The target was a SnoaL-like domain-containing protein from Paracoccaceae.

Target sequence: MRLLNKDEIVKLANSYAKAWTAHDGAAVAGHFADHGTAEVNGAEPVKGHAAIAELTTALFEMFADLHMMCDDIRISGHNAVVTWTFYGHHADNAKFAKISGWEEWTLTDDLKIARSRRWYDPEDLIEQCGEAAAQMN

Starting nanobody, numbered sequentially along the chain: QVQLVESGGGLVQPGGSLRLSCAASGSTFSIYSMGWYRQAPGEQRESVASMTSSGTPFYADSVKGRFTISRDNAKNTVALQMNSLKPEDTAVYYCHALFIEGFTPDHYWGQGTQVTVSS

Backbone model:
């Protein structure tokens, strides 16, 4: 297992945040290993670039002005935790949301995300934007 | 809450074509990202193709150029046109719907339809 350089991992995190803020789902997915997985709040993970790009692009369609800031990163070996802030306006009701959370990474030797686990407090988002629309009619 | 029903599977020779269709009910179709996954025996379920609610498509590398996803929001259907089929495409194909609640994905699955590519 290759020793990973911390500066390279910081560059990866910055590139990742730029891809999110550029609303480029394929570019976000490109930071993952070919069979990499992404999980949000314990929901069923998605696997592979096509599924990760779909998930990411669906989120951009819900928050068309979504911006991601990388607030901090803690690194140990092939593991990293990125604390982030996402903000933007919900497409259905134009309400502003600003949510902080974190993303846990397991990295490959070639600096790809093998596994990502994202966490945020959904009650905080509900207080800001209301519940996500469930089709009622 | 959304219910998904697949159709169009079957047996086909290598190089042949099939068209899968998925009908959605029980919720507003237009808010979902719709797609197709497949699972061969002894393998994990994998994404094949998807189309977001705004119409942006994504494809697994193994099917690019051979498969085409389309959706019809008026009829609440998503379809997968599969051309130049190979034995490696043999699998159970599942209709999949993705809804983003907040930032969290919710996944919905059909029961699956078998596609067998064999000479």
């Amino acid at each position: 297992m290759r020793l990973l350089n911390k500066d390279e991992i910081v560059k990866l995190a910055n590139s990742y945040a730029k891809a999110w803020t550029a609303h480029d789902g394929a570019a976000v997915a490109g930071h993952f290993a070919d069979h990499g997985t992404a999980e949000v709040n314990g929901a069923e993970p998605v696997k592979g670039h096509a599924a990760i790009a779909e998930l990411t692009t669906a989120l951009f369609e819900m928050f068309a002005d979504l911006h991601m800031m990388c607030d901090d990163i803690r690194i140990s070996g092939h593991n990293a935790v990125v604390t982030w802030t996402f903000y933007g306006h919900h497409a259905d009701n134009a309400k502003f949301a600003k949510i902080s959370g974190w993303e846990e990474w397991t990295l490959t030797d070639d600096l790809k995300i093998a596994r990502s686990r994202r966490w945020y407090d959904p009650e905080d988002l509900i207080e800001q934007c209301g519940e996500a629309a469930a089709q009622m009619n | 809450q959304v219910q998904l029903v697949e159709s169009g599977g079957g047996l086909v020779q290598p190089g042949g074509s099939l068209r899968l269709s998925c009908a959605a009910s029980g919720s507003t179709f237009s808010i979902y990202s719709m797609g197709w996954y497949r699972q061969a025996p002894g393998e994990q379920r994998e994404s094949v193709a998807s189309m977001t609610s705004s119409g942006t498509p994504f494809y697994a590398d193994s099917v690019k150029g051979r498969f085409t996803i389309s959706r019809d929001n008026a009829k609440n259907t998503v379809a997968l046109q599969m051309n130049s089929l190979k034995p490696e495409d043999t699998a159970v194909y599942y209709c999949h719907a993705l809804f983003i609640e907040g930032f969290t994905p919710d996944h919905y699955w059909g029961q699956g339809t078998q596609v067998t590519v064999s000479s």

All structures were modelled, and each verdict of better or worse reflects a prediction about the interface, not a measurement of affinity.

## Mutant 1

In the nanobody's CDR3, Leu98 was changed to Gly and Phe99 to Ile. Computed binding fell sharply relative to the starting design, which served as the first template. Leu98 had rested on the target's helical Glu54 and Leu55, and Phe99 on target Ala132. The mutant could not be placed reliably, perhaps because glycine removed nonpolar surface and loosened the loop.

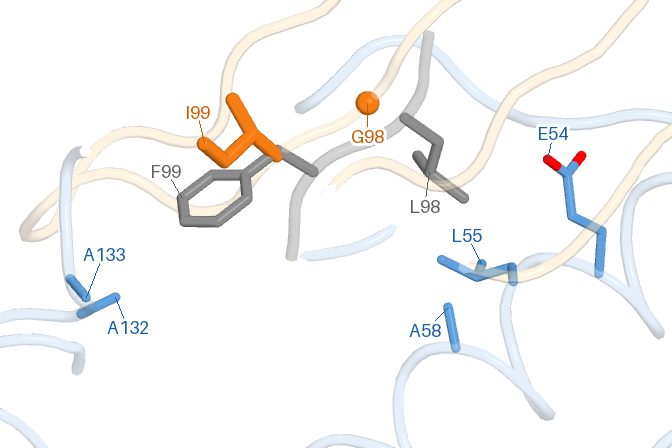
Leu98 to Gly and Phe99 to Ile near target Glu54, Leu55 and Ala132, with old side chains in gray, new ones in orange and target residues in blue. These views use one predicted model apiece and draw its polar contacts as dashes; the text goes by what most predictions agree on, which may be fewer bonds.

## Mutant 2

Phe58 to Met in CDR2, with Phe103 to Val in CDR3, scored far below the template. Phe58 had covered target Ala53, Glu54 and Thr57, while Phe103 had sat in a hydrophobic pocket lined by target Leu59, Phe63, Phe86, Ile99, Tyr120 and Leu125. No dependable binding mode emerged. Valine was probably too small for that pocket, although losing either ring could have mattered.

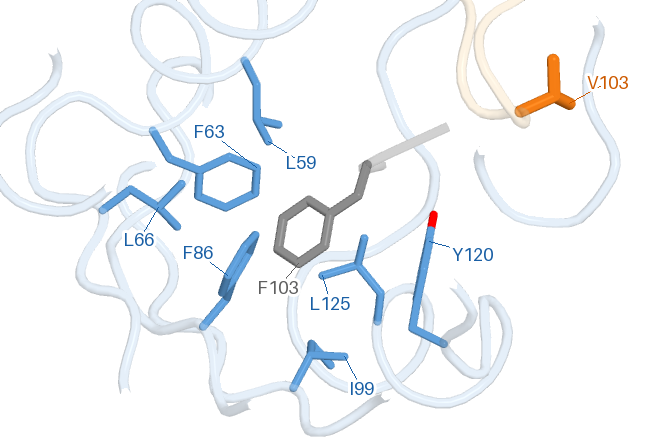
Phe103 to Val among target Leu59, Phe63, Phe86, Ile99, Tyr120 and Leu125.

## Mutant 3

Thr52 to Phe, Phe58 to Ser and Phe99 to Tyr were together expected to reduce affinity greatly. Thr52, in CDR2, had touched target Thr57 and hydrogen-bonded to target Glu61. The new arrangement was uncertain, but a phenylalanine side chain cannot make that bond, and serine would leave bare much of the helix that Phe58 had covered.

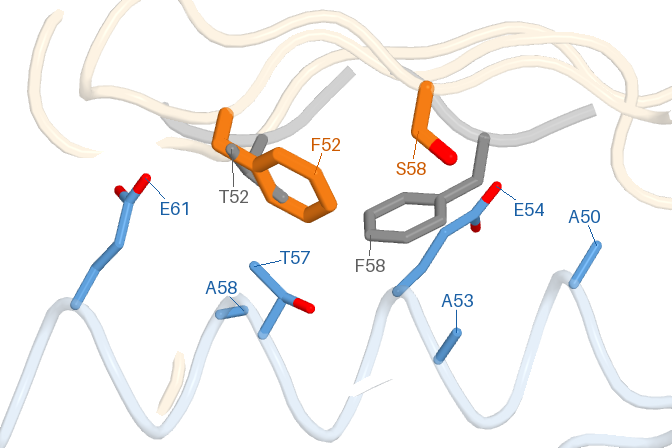
Thr52 to Phe and Phe58 to Ser along target Ala53, Glu54, Thr57 and Glu61.

## Mutant 4

With Tyr59 changed to Met in CDR2 and Pro105 to Met in CDR3, the nanobody underperformed badly in silico. Tyr59 had only grazed target Ala50, whereas Pro105 had nestled against target Val40, Ala43 and Leu55. Losing the compact, rigid proline seemed the likelier reason that no convincing complex was found.

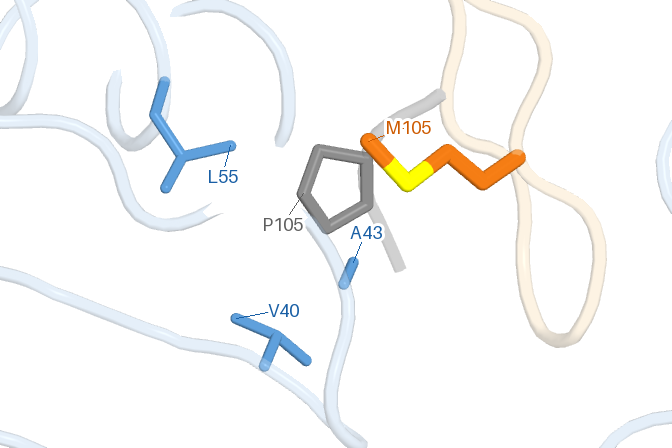
Pro105 to Met beside target Val40, Ala43 and Leu55.

## Mutant 5

The combination of Thr52 to Asn, Leu98 to Ser and Phe99 to Tyr was predicted to be very harmful. It disturbed contacts with target Thr57 and Glu61, Glu54 and Leu55, and Ala132, respectively, and left the binding mode unresolved. Like glycine, serine at position 98 may have offered too little nonpolar surface, although Phe99 had again changed alongside it.

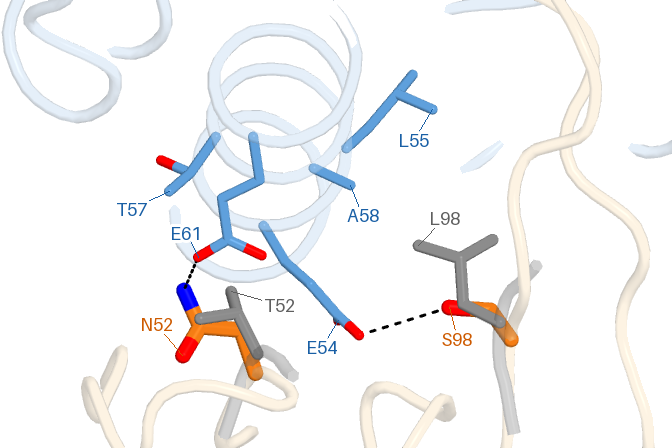
Thr52 to Asn and Leu98 to Ser facing target Glu54, Leu55, Thr57 and Glu61.

## Mutant 6

Changing Thr56 to Gln in CDR2 and Leu98 to Arg sent computed binding far down. Thr56 had leaned on target Thr57, and Leu98 on target Glu54 and Leu55. Arginine might in principle have paired with the glutamate, but no trustworthy model was obtained. A long, charged side chain was plausibly a poor substitute for leucine in this partly nonpolar spot.

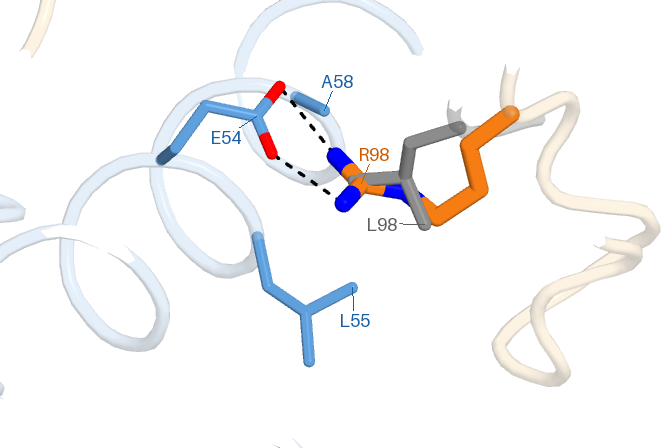
Leu98 to Arg near target Glu54, Leu55 and Ala58.

## Mutant 7

Two CDR2 mutations, Ser50 to Arg and Ser54 to Arg, scored well below the template. Ser50 had lain against target Glu54, and Ser54 had hydrogen-bonded to target Glu61. Despite the complementary charges, the mutant found no clear position on the target, suggesting that at least one arginine lacked room.

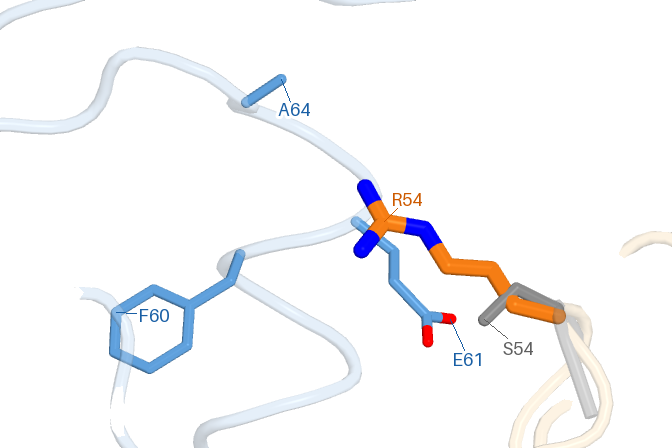
Ser54 to Arg near target Phe60, Glu61 and Ala64.

## Mutant 8

Thr56 to Asp and Gly102 to Arg were together expected to enhance affinity, and this mutant became the template. Gly102, in CDR3, had made little contact. Arg102 formed salt bridges with target Glu123 and Glu131, lay against target Ile126 and Ala134, and made a backbone hydrogen bond with the latter. Asp56 brought a negative charge close to target Glu61, so the arginine was the more plausible source of the gain. The nanobody also shifted: its framework Arg45 and Glu46 engaged target Glu44 and His35, respectively, while its Gln44 lost a hydrogen bond to target Lys47.

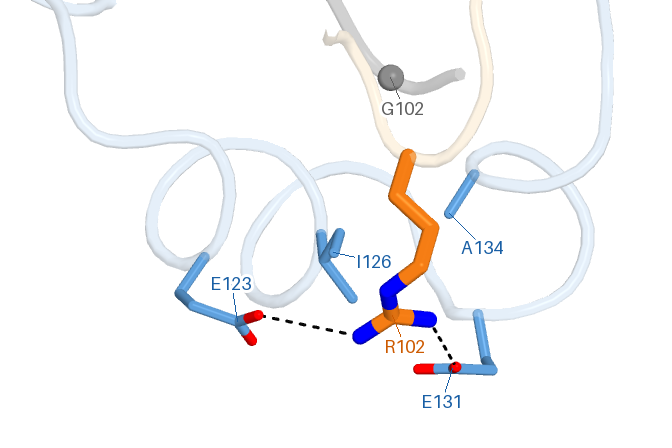
Gly102 to Arg with target Glu123, Ile126, Glu131 and Ala134.

## Mutant 9

Ser33 to Met in CDR1, paired with Ser54 to Gln, heavily underperformed the new template in silico. The serines had hydrogen-bonded to target Glu54 and Glu61, respectively. The mutant's placement was unreliable, possibly because methionine added bulk beside a carboxylate without being able to donate a hydrogen bond.

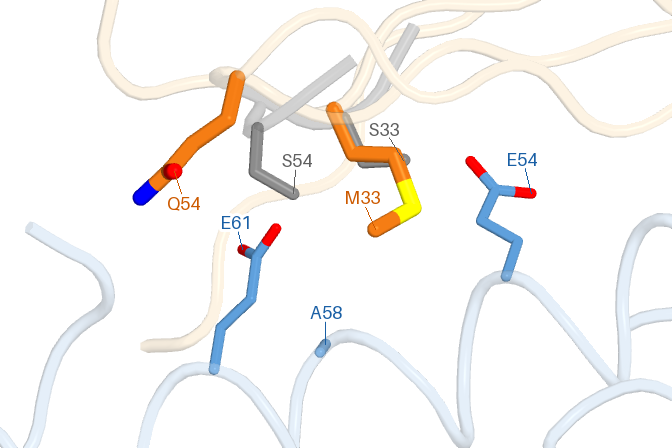
Ser33 to Met and Ser54 to Gln near target Glu54, Ala58 and Glu61.

## Mutant 10

Computed binding dropped steeply when Ser50 was changed to Met and Thr104, in CDR3, to Leu. Met50 touched target Ala50, Ala51 and Glu54 but lacked the serine's hydrogen bond to the backbone of target Ala50. Leu104 likewise exchanged a hydrogen bond to target Asn41 for packing against that residue and target Pro122. The extra nonpolar contact apparently did not repay the lost polar bonds.

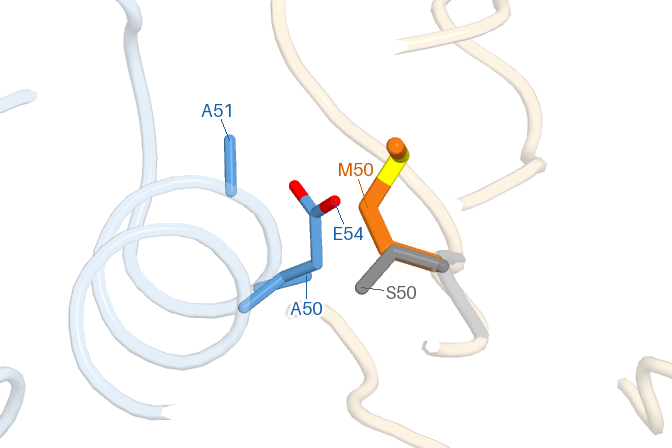
Ser50 to Met against target Ala50, Ala51 and Glu54.

## Mutant 11

Ser50 to Thr, with Ile100 to Gln in CDR3, was predicted to be strongly harmful. Thr50 preserved the serine's contacts. Gln100 hydrogen-bonded to the backbone of target Leu55 and still touched target Leu59, but lost the isoleucine's contacts with target Ala58 and Met62. The framework salt bridge to target Glu44 also disappeared. A polar amide probably suited this hydrophobic patch poorly, though the threonine's added methyl could not be ruled out.

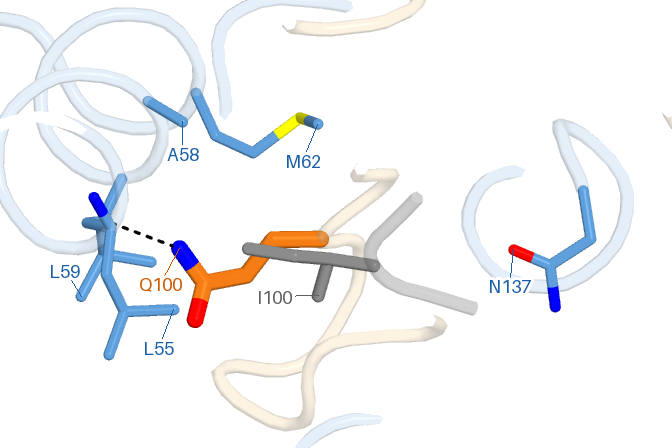
Ile100 to Gln among target Leu55, Ala58, Leu59 and Met62.

## Mutant 12

Three CDR3 mutations, Glu101 to Tyr, Phe103 to Glu and Pro105 to Tyr, were expected to reduce affinity severely. Glu101 had been peripheral, but Phe103 had been surrounded by target residues including Met62, Phe63, Leu125 and Ile126, and Pro105 had fitted against target Val40, Ala43 and Leu55. Burying a carboxylate and crowding the proline's site could each explain the absence of a credible complex.

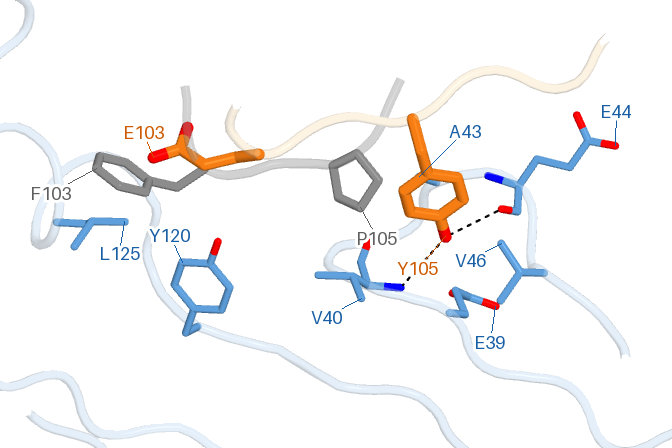
Phe103 to Glu and Pro105 to Tyr near target Val40, Ala43, Tyr120 and Leu125.

## Mutant 13

A mutant carrying Met34 to Phe in CDR1, and His96 to Tyr and Thr104 to Ile in CDR3, scored far below the template. Met34 and His96 had scarcely reached target Glu54, so larger rings may have disturbed the nanobody's own packing. No firm binding mode was found, but isoleucine, like leucine, could not have kept the side-chain hydrogen bond to target Asn41.

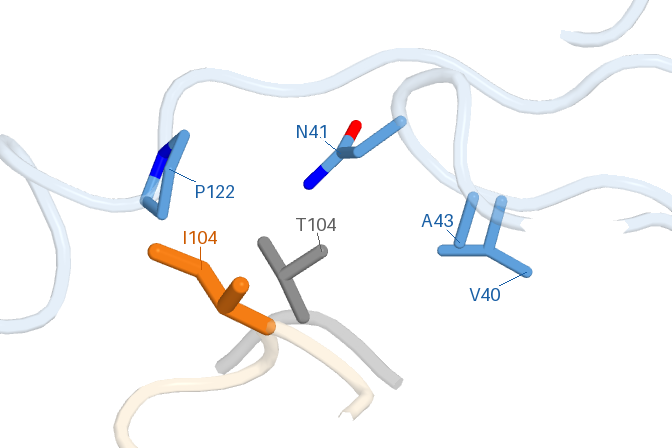
Thr104 to Ile near target Val40, Asn41, Ala43 and Pro122.

## Mutant 14

Phe29 to Ser in CDR1, together with His107 to Gln in CDR3, outperformed the template in silico and replaced it. Phe29 had made no consistent contact, and Ser29 only brushed target Asn137. Gln107 kept the histidine's hydrogen bond to the backbone of target Glu44 but lost its packing there. These local changes did not explain the gain. It may have arisen indirectly, since the nanobody's Tyr32 now rested on target Ala58 and hydrogen-bonded to target Glu61.

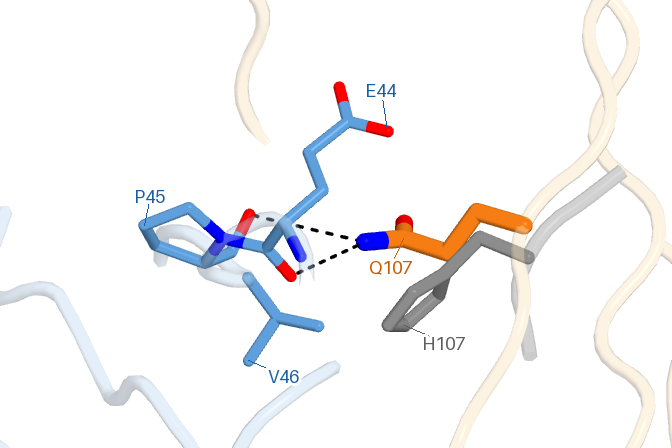
His107 to Gln beside target Glu44, Pro45 and Val46.

## Mutant 15

Computed binding went up with Ser30 to Gly, Ser54 to Arg and Glu101 to Arg, and all three were carried into the template. Ser54 had by then hardly touched target Glu61, whereas Arg54 lay against it and formed a salt bridge. Positions 30 and 101 stayed at the fringe of the interface, although the charge reversal may have suited the acidic target. The salt bridge was the most evident explanation, and it suggested that Arg50 had been the obstacle in mutant 7, albeit on a different template.

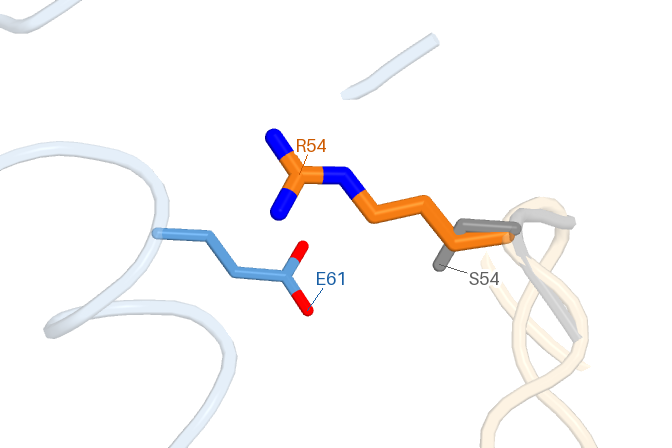
Ser54 to Arg with target Glu61.

## Mutant 16

Gly30 to Tyr, Tyr32 to Phe and Phe58 to His were jointly predicted to be harmful. Tyr30 gained contact with target Met136 and Asn137. Phe32 retained the tyrosine's packing but, lacking a hydroxyl, lost the hydrogen bond to target Glu61. His58 touched only target Ala50, where phenylalanine had also covered Ala53, Glu54 and Thr57. Those losses, with fewer contacts from framework Glu46, presumably outweighed the gains.

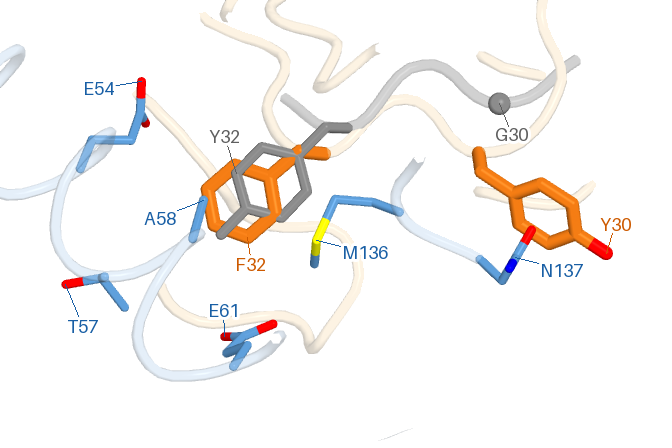
Gly30 to Tyr and Tyr32 to Phe near target Ala58, Glu61, Met136 and Asn137.

## Mutant 17

Met51 to Gln in CDR2, with Ile100 to Pro and Arg101 to Leu, scored far below the template. Met51 and Arg101 had made only marginal contacts, but Ile100 had pressed against target Met136 and shared a backbone hydrogen bond with it. Proline has no amide hydrogen and restricts the backbone, which may be why no reliable complex was modelled.

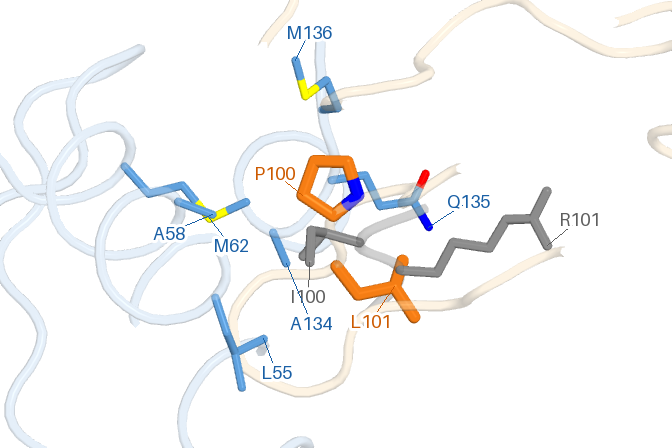
Ile100 to Pro and Arg101 to Leu near target Ala134, Gln135 and Met136.

## The resulting design

Mutant 15 was the best design overall, with a confidently modelled interface, and it scored far above the starting nanobody. It carried Phe29 to Ser, Ser30 to Gly, Ser54 to Arg, Thr56 to Asp, Glu101 to Arg, Gly102 to Arg and His107 to Gln.

Final sequence: QVQLVESGGGLVQPGGSLRLSCAASGSTSGIYSMGWYRQAPGEQRESVASMTSRGDPFYADSVKGRFTISRDNAKNTVALQMNSLKPEDTAVYYCHALFIRRFTPDQYWGQGTQVTVSS

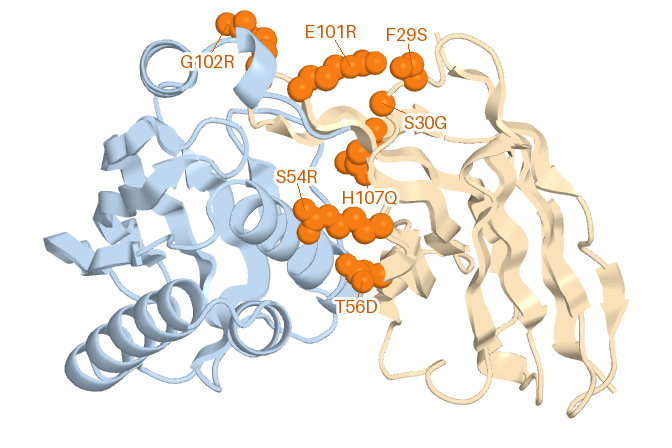
The final complex, with the target in pale blue, the nanobody in pale orange and side chains differing from the start as orange spheres.

Because every mutant combined mutations, the preferences at individual positions remained inferences. The predictions favored a hydrophobic core of contacts: Phe103 in the pocket around target Phe63 and Leu125, a compact Pro105 against target Val40 and Leu55, Ile100 beside target Met136, and Phe58 across the helix from target Ala50 to Thr57.

Around that core, they favored partners for the target's glutamates. Arg102 paired with target Glu123 and Glu131, Arg54 and the hydroxyl of Tyr32 with target Glu61, the small Ser33 and Ser50 with target Glu54, and framework Arg45 with target Glu44.

Positive charge appeared useful only where it had room, since mutants with arginine at position 50 or 98 fared poorly. The predictions also argued against replacing Leu98, enlarging residues 33, 50 or 105, placing purely nonpolar side chains at 104, introducing glutamine or proline at 100, and shrinking or charging the aromatic side chain at 103.